Side-chain changes in a minibinder against a Planctomycetota ACT domain protein

Target, an ACT domain-containing protein from a Planctomycetota bacterium (possibly one domain of it): MMEKRTQLSIAMENAPGQLGRLCRVLTQADVNIRGMCVSDATDVSVIRVLVSDTPAAEQALRQAGFAFTLQEVLVVTLDDRPGALEDLAVRLGQAGVNVHYLYGAANGAEGKAQLVLRVSDVETASEILSD

Starting 90-residue minibinder: GVTYEIDPRIGRYLAELLAGLPRPRRVMAVEERDGRAFLEIASSVSYSDVWSAIGALYLHLEAVEDEELKRNIRALMDQLRALAREVAAR

Here is the predicted structure of the unmutated complex.
């Protein structure tokens, strides 16, 4: 099971309290975080987030003065078992699709794992994973 | 206030970004004079406003492939890091 979604990529000072500040802005906009990844250990932190209401999050981030961009990502639901991610990775690799990064997302199904993937070729990956 | 002469390509990026913000741009503005670009920053700029600019430049840096432009973005980021330290010391 696969779905195309929009991810927010938010850049801020890599300092104590900054994640809390971001989360407060999203909470006040009634936006739920469905998945999140914090990357890069420099003095700039990039927070990648999948949210329940992307337009509302964008508006809230603009009002609060956060720098952000949007990325197209795939949300993939896998069986929560050994080998499930390996199977996915092998299929993408054989099709020439690179995975730039991935992270876990909140899921609602027992026995399932939901992953967010940033890939080199969303259309090819979508075709492969739709099978 | 402080003014930085910047790469015109960075100027275009920042001008577009600033035009999209809902709040007044009185603390930061991009000006063009005689084919040169300048980032003008009011003395009233906040620490968080400076870091927002650094963050925006970082996101731009990740999207750019031209090495000269990357170097110029990094140089401006370093100047803004210094400004942030100065603002924090006030």
């Amino acid at each position: 099971m696969m779905e195309k979604r929009t991810q927010l990529s938010i850049a801020m000072e890599n300092a104590p309290g900054q994640l809390g500040r971001l989360c407060r802005v999203l909470t006040q906009a009634d936006v739920n975080i469905r998945g999140m990844c914090v990357s890069d250990a420099t003095d700039v932190s990039v927070i990648r987030v999948l949210v329940s209401d992307t337009p509302a999050a964008e508006q809230a981030l603009r009002q609060a003065g956060f720098a952000f961009t949007l990325q197209e990502v795939l949300v993939v639901t896998l069986d929560d078992r050994p080998g499930a991610l390996e199977d996915l990775a092998v299929r993408l690799g054989q099709a020439g699709v690179n995975v730039h990064y991935l992270y876990g997302a909140a899921n609602g199904a027992e026995g399932k794992a939901q992953l967010v993937l940033r890939v080199s070729d969303v259309e090819t990956a979508s075709e492969i994973l739709s099978d | 206030g402080v003014t930085y002469e910047i790469d015109p390509r960075i100027g275009r990026y920042l001008a577009e970004l600033l035009a999209g913000l809902p709040r007044p741009r009185r603390v930061m503005a991009v000006e063009e004079r005689d084919g040169r670009a300048f980032l003008e920053i009011a003395s009233s700029v906040s620490y968080s406003d400076v870091w927002s600019a650094i963050g925006a430049l970082y996101l731009h840096l990740e999207a750019v492939e031209d090495e000269e432009l990357k170097r110029n973005i990094r140089a401006l980021m370093d100047q803004l890091r210094a400004l942030a330290r100065e603002v924090a010391a006030r």

The target site combined a largely nonpolar strand surface (A11, V44, V46, F68, T69), the acids E13 and D43, and a helix running into a loop (R62 to A67). The binder faced it mainly with helix 3. Every structure and effect on binding described here came from computation, not experiment.

1. The first step combined P22A, M77Q and R81Y. Binder loop residue P22 grazed target R62 and Q63, while in helix 4, M77 brushed target V44 and R81 formed a salt bridge with target D43. The variant underperformed in silico and was dropped. A22 gained a backbone hydrogen bond to target R62, Q77 made no lasting contact, and Y81 touched D43 without a charge pair, a plausible source of the loss.

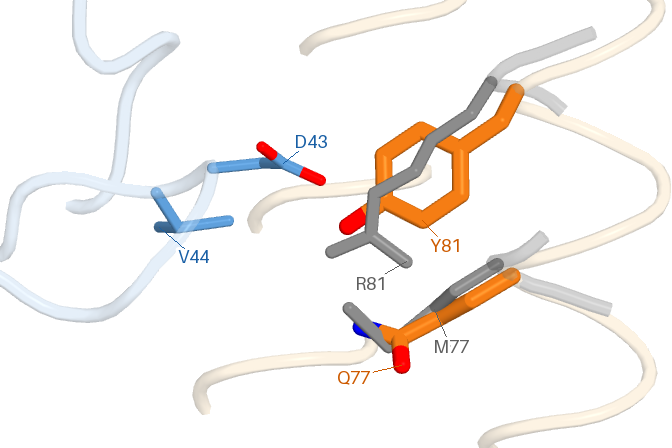
R81Y and M77Q near target D43 and V44, with old side chains gray, new ones orange and target residues blue. Dashes in these pictures mark polar contacts in a single prediction; a bond that most other predictions lack is treated as absent in the text.

2. G55S changed a helix 3 glycine that only skimmed target A11 and A67. The score was essentially unchanged, so glycine stayed. Serine rested against A11, apparently for little benefit.

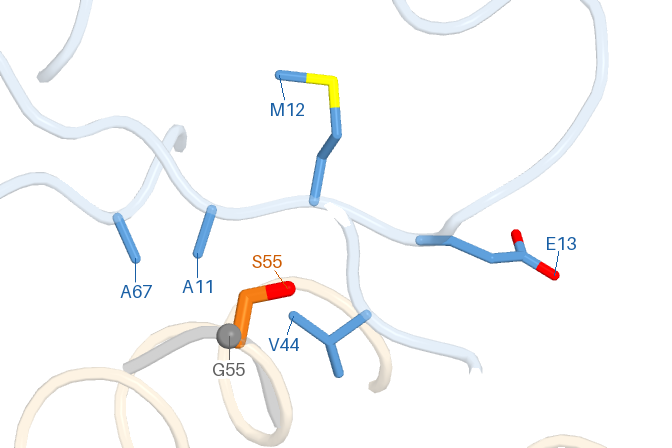
G55S with target A11, E13 and A67.

3. A56M replaced the next residue, which just reached target A67. This outperformed the starting design in silico and became the working design. The longer, flexible methionine settled against A67, probably burying more nonpolar surface, and binder Y58 picked up target A41.

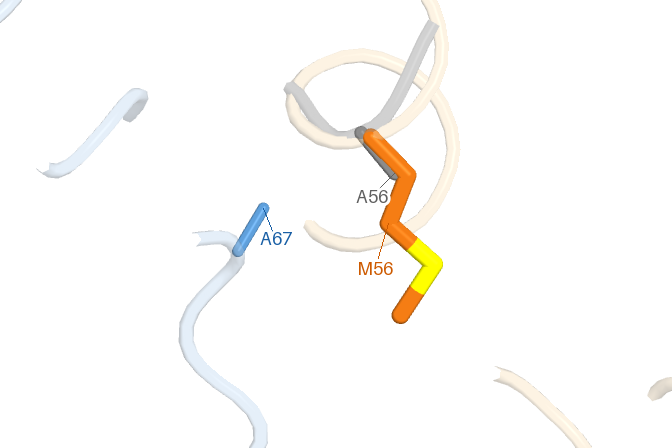
A56M beside target A67.

4. R25F, G55H and Y58Q came together. Binder R25, in helix 2, hydrogen-bonded to the backbone of target Q63 and A64. G55 skimmed target A11 and A67, and Y58 covered target A41, V44 and V46. Far inferior by the score, the variant was discarded. It could not be placed reliably on the target, and lost hydrogen bonds, crowding at 55 or lost aromatic cover could each have contributed.

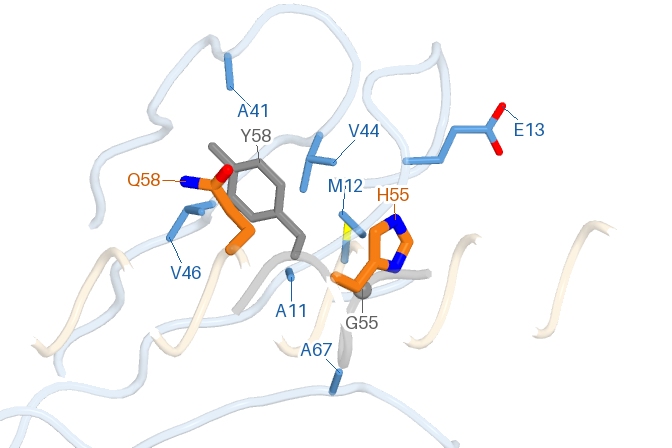
Y58Q and G55H with target A11, A41, V44 and V46.

5. Next were G20S, R25M and L59Q. Binder G20, in helix 1, grazed target R62, R25 held the target backbone at Q63 and A64, and L59, in helix 3, lay on target A11, A67 and F68. The set underperformed badly in silico and was dropped. Q59 hydrogen-bonded to target T69, but M25 lost contact and binder S52 lost its hydrogen bond to target G65. The new bonds, including a salt bridge from binder E62 to target R48, apparently did not compensate.

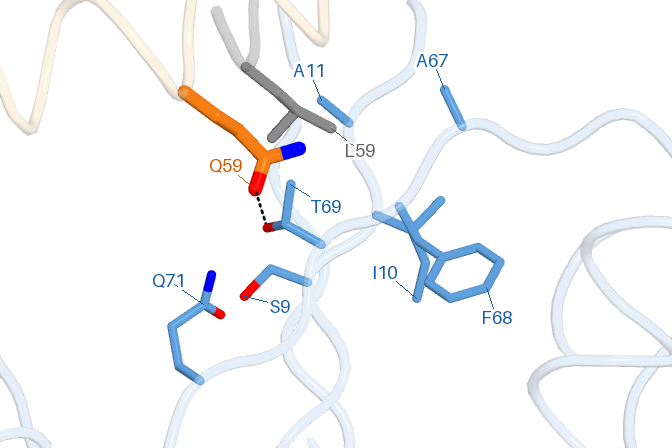
L59Q among target S9, A11, F68 and T69.

6. Y47L replaced a helix 3 tyrosine that leaned on target E13 and hydrogen-bonded to it. The result was inferior by the score, so tyrosine remained. Leucine, which has no donor for a carboxylate, made no stable contact, and binder L59 lost target A67. Position 47 seemed to need a polar tip.

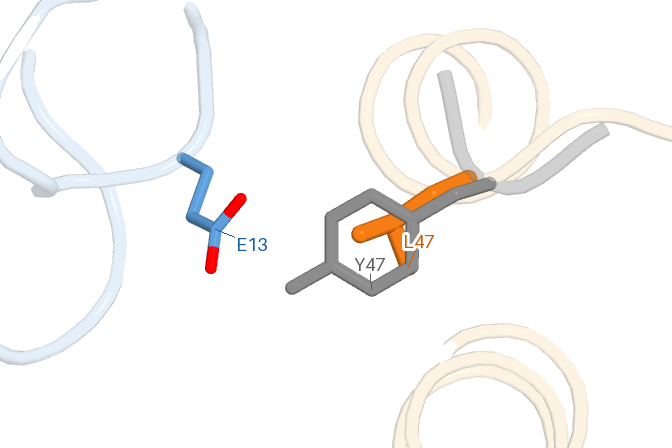
Y47L beside target E13.

7. G20N altered the glycine at the fringe of target R62. It underperformed in silico and was not kept. Asparagine made the same faint contact, so the contacts did not explain the drop.

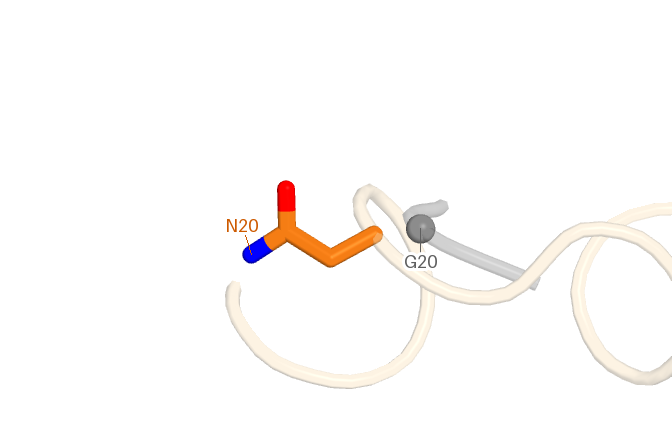
G20N, with no target residue close enough to draw.

8. L59D changed the leucine lying on target A11, A67 and F68. By the score it was far inferior, and leucine stayed. No dependable binding mode emerged. Burying a carboxylate against this nonpolar patch would likely cost hydration with nothing in return.

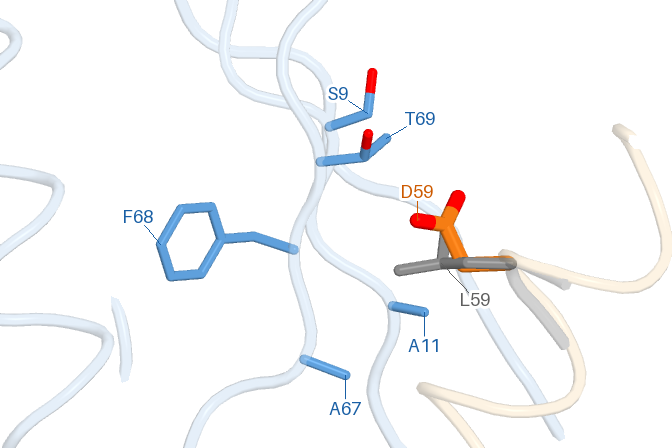
L59D laid onto the earlier pose, with target A11, A67 and F68.

9. W51F, S52E and Y58L all fell in helix 3. Binder W51 lay against target E13 and D43, S52 hydrogen-bonded to the target G65 backbone, and Y58 covered target A41, V44 and V46. The trio underperformed heavily in silico and was set aside. Its placement was uncertain. Shrinking both aromatics and adding an acid near an acidic site were all suspects.

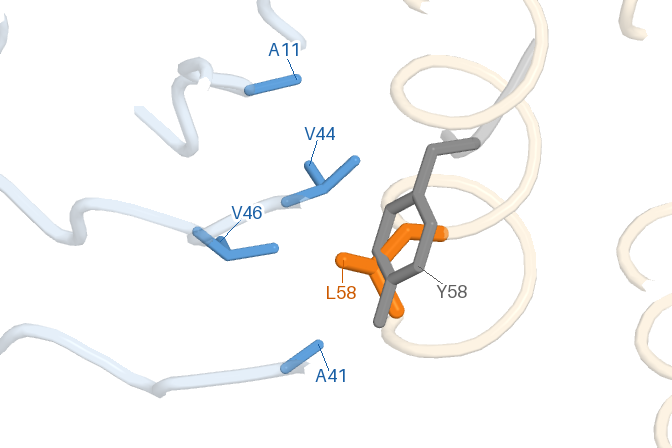
Y58L with target A41, V44 and V46.

10. This step made E16D, L21M and Y47R. Binder E16, in helix 1, had no regular target contact, loop residue L21 brushed target R62 and G65, and Y47 hydrogen-bonded to target E13. The combination was superior by the score, and all three entered the working design. R47 formed a salt bridge with E13, while D16 and M21 made no lasting contact. The charge pair was the likeliest explanation, though it was not tested alone.

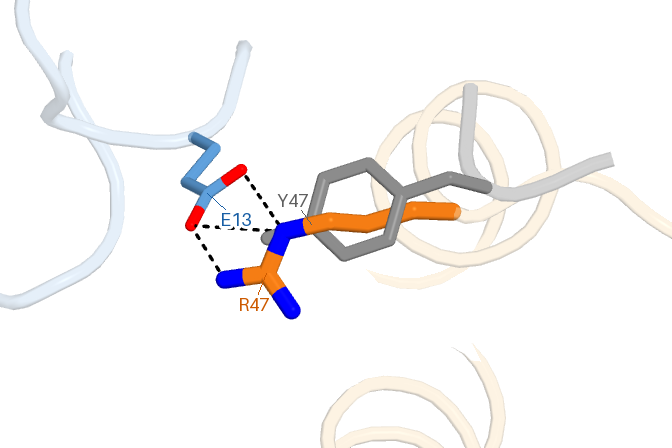
Y47R beside target E13.

11. L17E, W51K and G55L followed. Binder L17, in helix 1, skimmed the target loop from G65 to A67, W51 lay on target E13 and D43, and G55 sat near target A11 and A67. The variant fell far below the working design in silico and was dropped. The model found no convincing arrangement. Losing the broad indole may have mattered, as may the charge at 17 or bulk at 55.

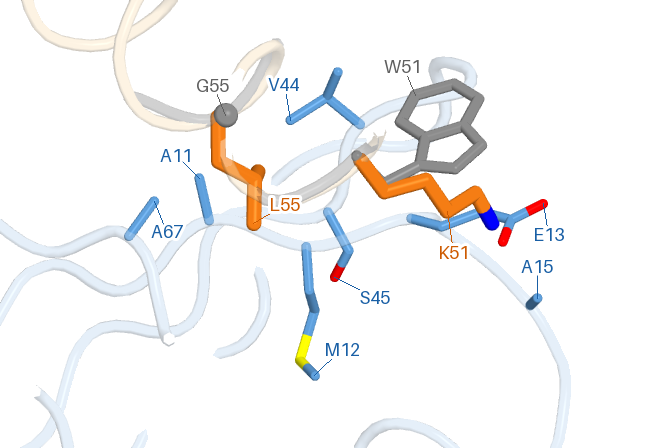
W51K and G55L laid onto the earlier pose, with target A11, E13 and A67.

12. S48T, G55L and R81K were tried together. Binder S48, in helix 3, grazed target R21, G55 skimmed target A11 and A67, and R81 paired with target D43. The variant was inferior by the score and was not adopted. The binder shifted, with L55 reaching target A11, V46, F68 and T69, and T48 hydrogen-bonding to the target G65 backbone. However, binder S52 lost G65, M56 lost A67, W51 lost D43, and K81 formed no salt bridge. The leucine may have pushed the helix out of position.

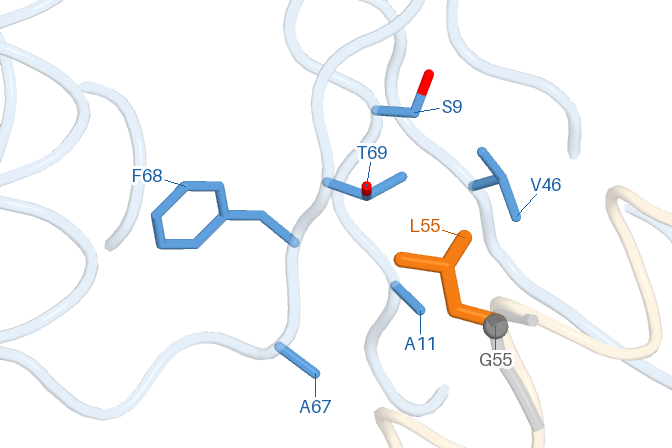
G55L with target A11, V46, F68 and T69, the old binder laid onto the new pose.

13. G55S returned on the current working design, where the glycine still skimmed target A11 and A67. This time it underperformed in silico, so glycine stayed. Serine again rested on A11, and the contacts gave no reason for the difference from step 2.

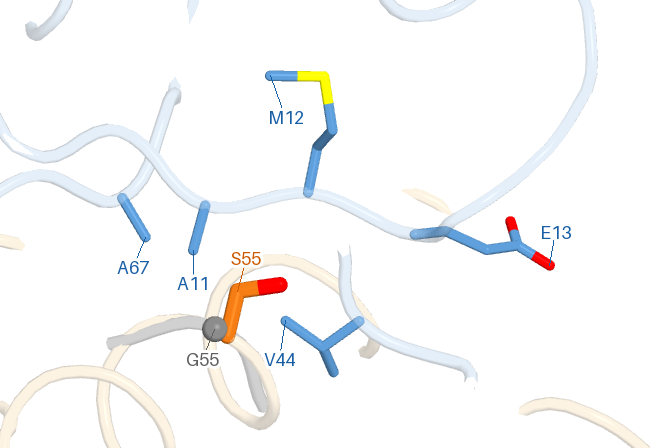
G55S near target A11, V44 and A67.

14. G20F, R47W and L59M came next. Binder G20 grazed target R62 and Q63, R47 paired with target E13, and L59 now spanned target S9, A11, V46 and A67 to T69. The set was far inferior by the score and was discarded. No trustworthy complex was predicted. Tryptophan could not keep the salt bridge, but the other substitutions could also have been costly.

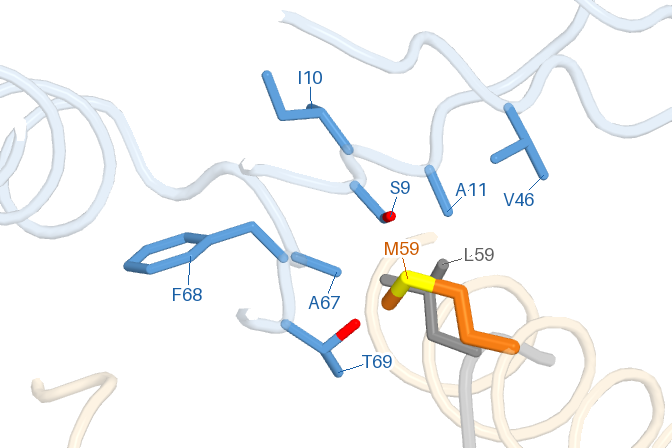
L59M among target A11, V46, F68 and T69.

15. This step combined L17W, P24Q and G55S. Binder L17 skimmed target G65 to A67, P24 in helix 2 had no stable contact, and G55 lay near target A11 and A67. The variant outperformed the working design in silico and replaced it. Q24 hydrogen-bonded to the target G65 backbone, S55 met A11, and W17 only brushed A67. Binder M21 gained target R62 and G65, while L59 lost S9 and A67. Since G55S had not helped alone, the new hold on the loop was the likelier cause.

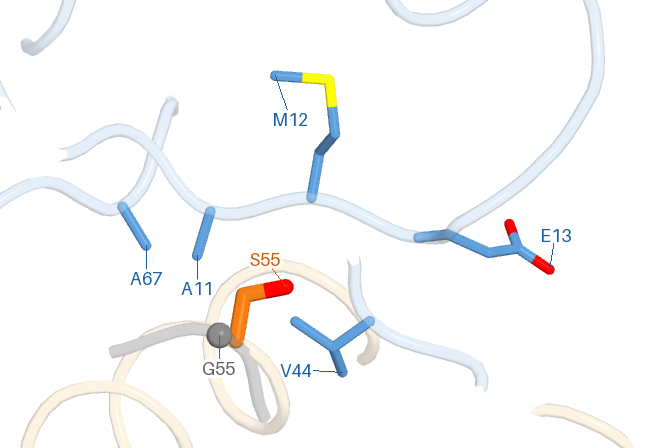
G55S with target A11, M12 and A67.

16. Q24S shortened the glutamine bonded to the target G65 backbone. It underperformed by a wide margin in silico, and glutamine was retained. Serine lost contact, probably for lack of reach, and binder L59 traded target V46 for A67. This supported a real role for Q24 in the model.

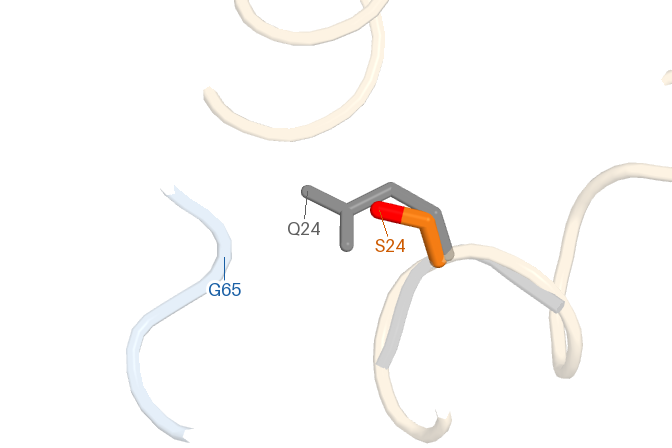
Q24S beside target G65.

17. W51R replaced the tryptophan against target E13 and D43. It proved far inferior by the score and was dropped. The binder could no longer be positioned with confidence. Despite the nearby acids, this spot seemed to need a broad ring more than a positive charge, consistent with the variants carrying lysine or the smaller phenylalanine.

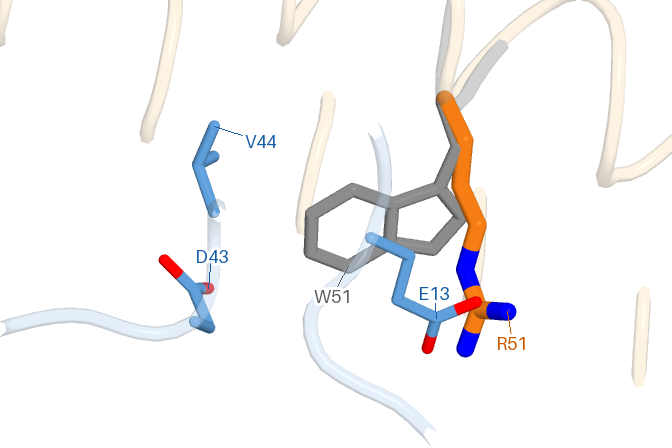
W51R laid onto the earlier pose, with target E13, D43 and V44.

The best design came from step 15 and carried E16D, L17W, L21M, P24Q, Y47R, G55S and A56M. It was far superior to the start by the score, with a confidently predicted interface.

Final sequence: GVTYEIDPRIGRYLADWLAGMPRQRRVMAVEERDGRAFLEIASSVSRSDVWSAISMLYLHLEAVEDEELKRNIRALMDQLRALAREVAAR

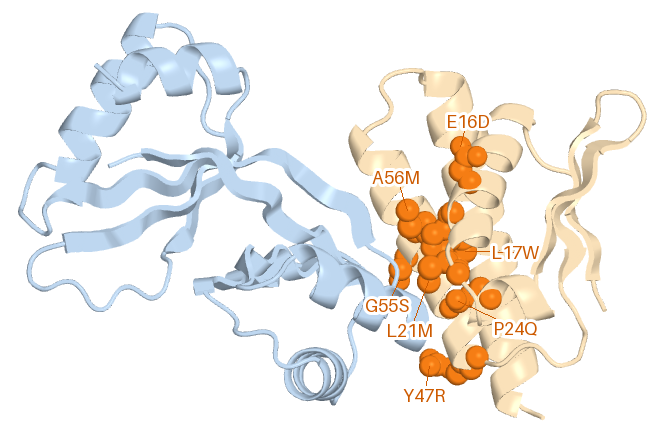
The final complex, target pale blue and binder pale orange, with side chains that differ from the start as orange spheres.

The predictions favored a nonpolar center on binder helix 3: leucine at 59 over target A11, V46, F68 and T69, methionine at 56 on target A67, and tryptophan at 51 against target E13 and D43. Tyrosine at 58 covered target V44 and V46, though it was never changed alone. Around that center, they favored arginines at 47 and 81 paired with target E13 and D43, and hydrogen bonds to the target G65 backbone from S52 and a long polar side chain, glutamine, at 24. They argued against charge at 51 or 59, a nonpolar residue at 47, shortening 24 and replacing G20. Bulk at 55 also looked unfavorable, though it was only tried alongside other substitutions.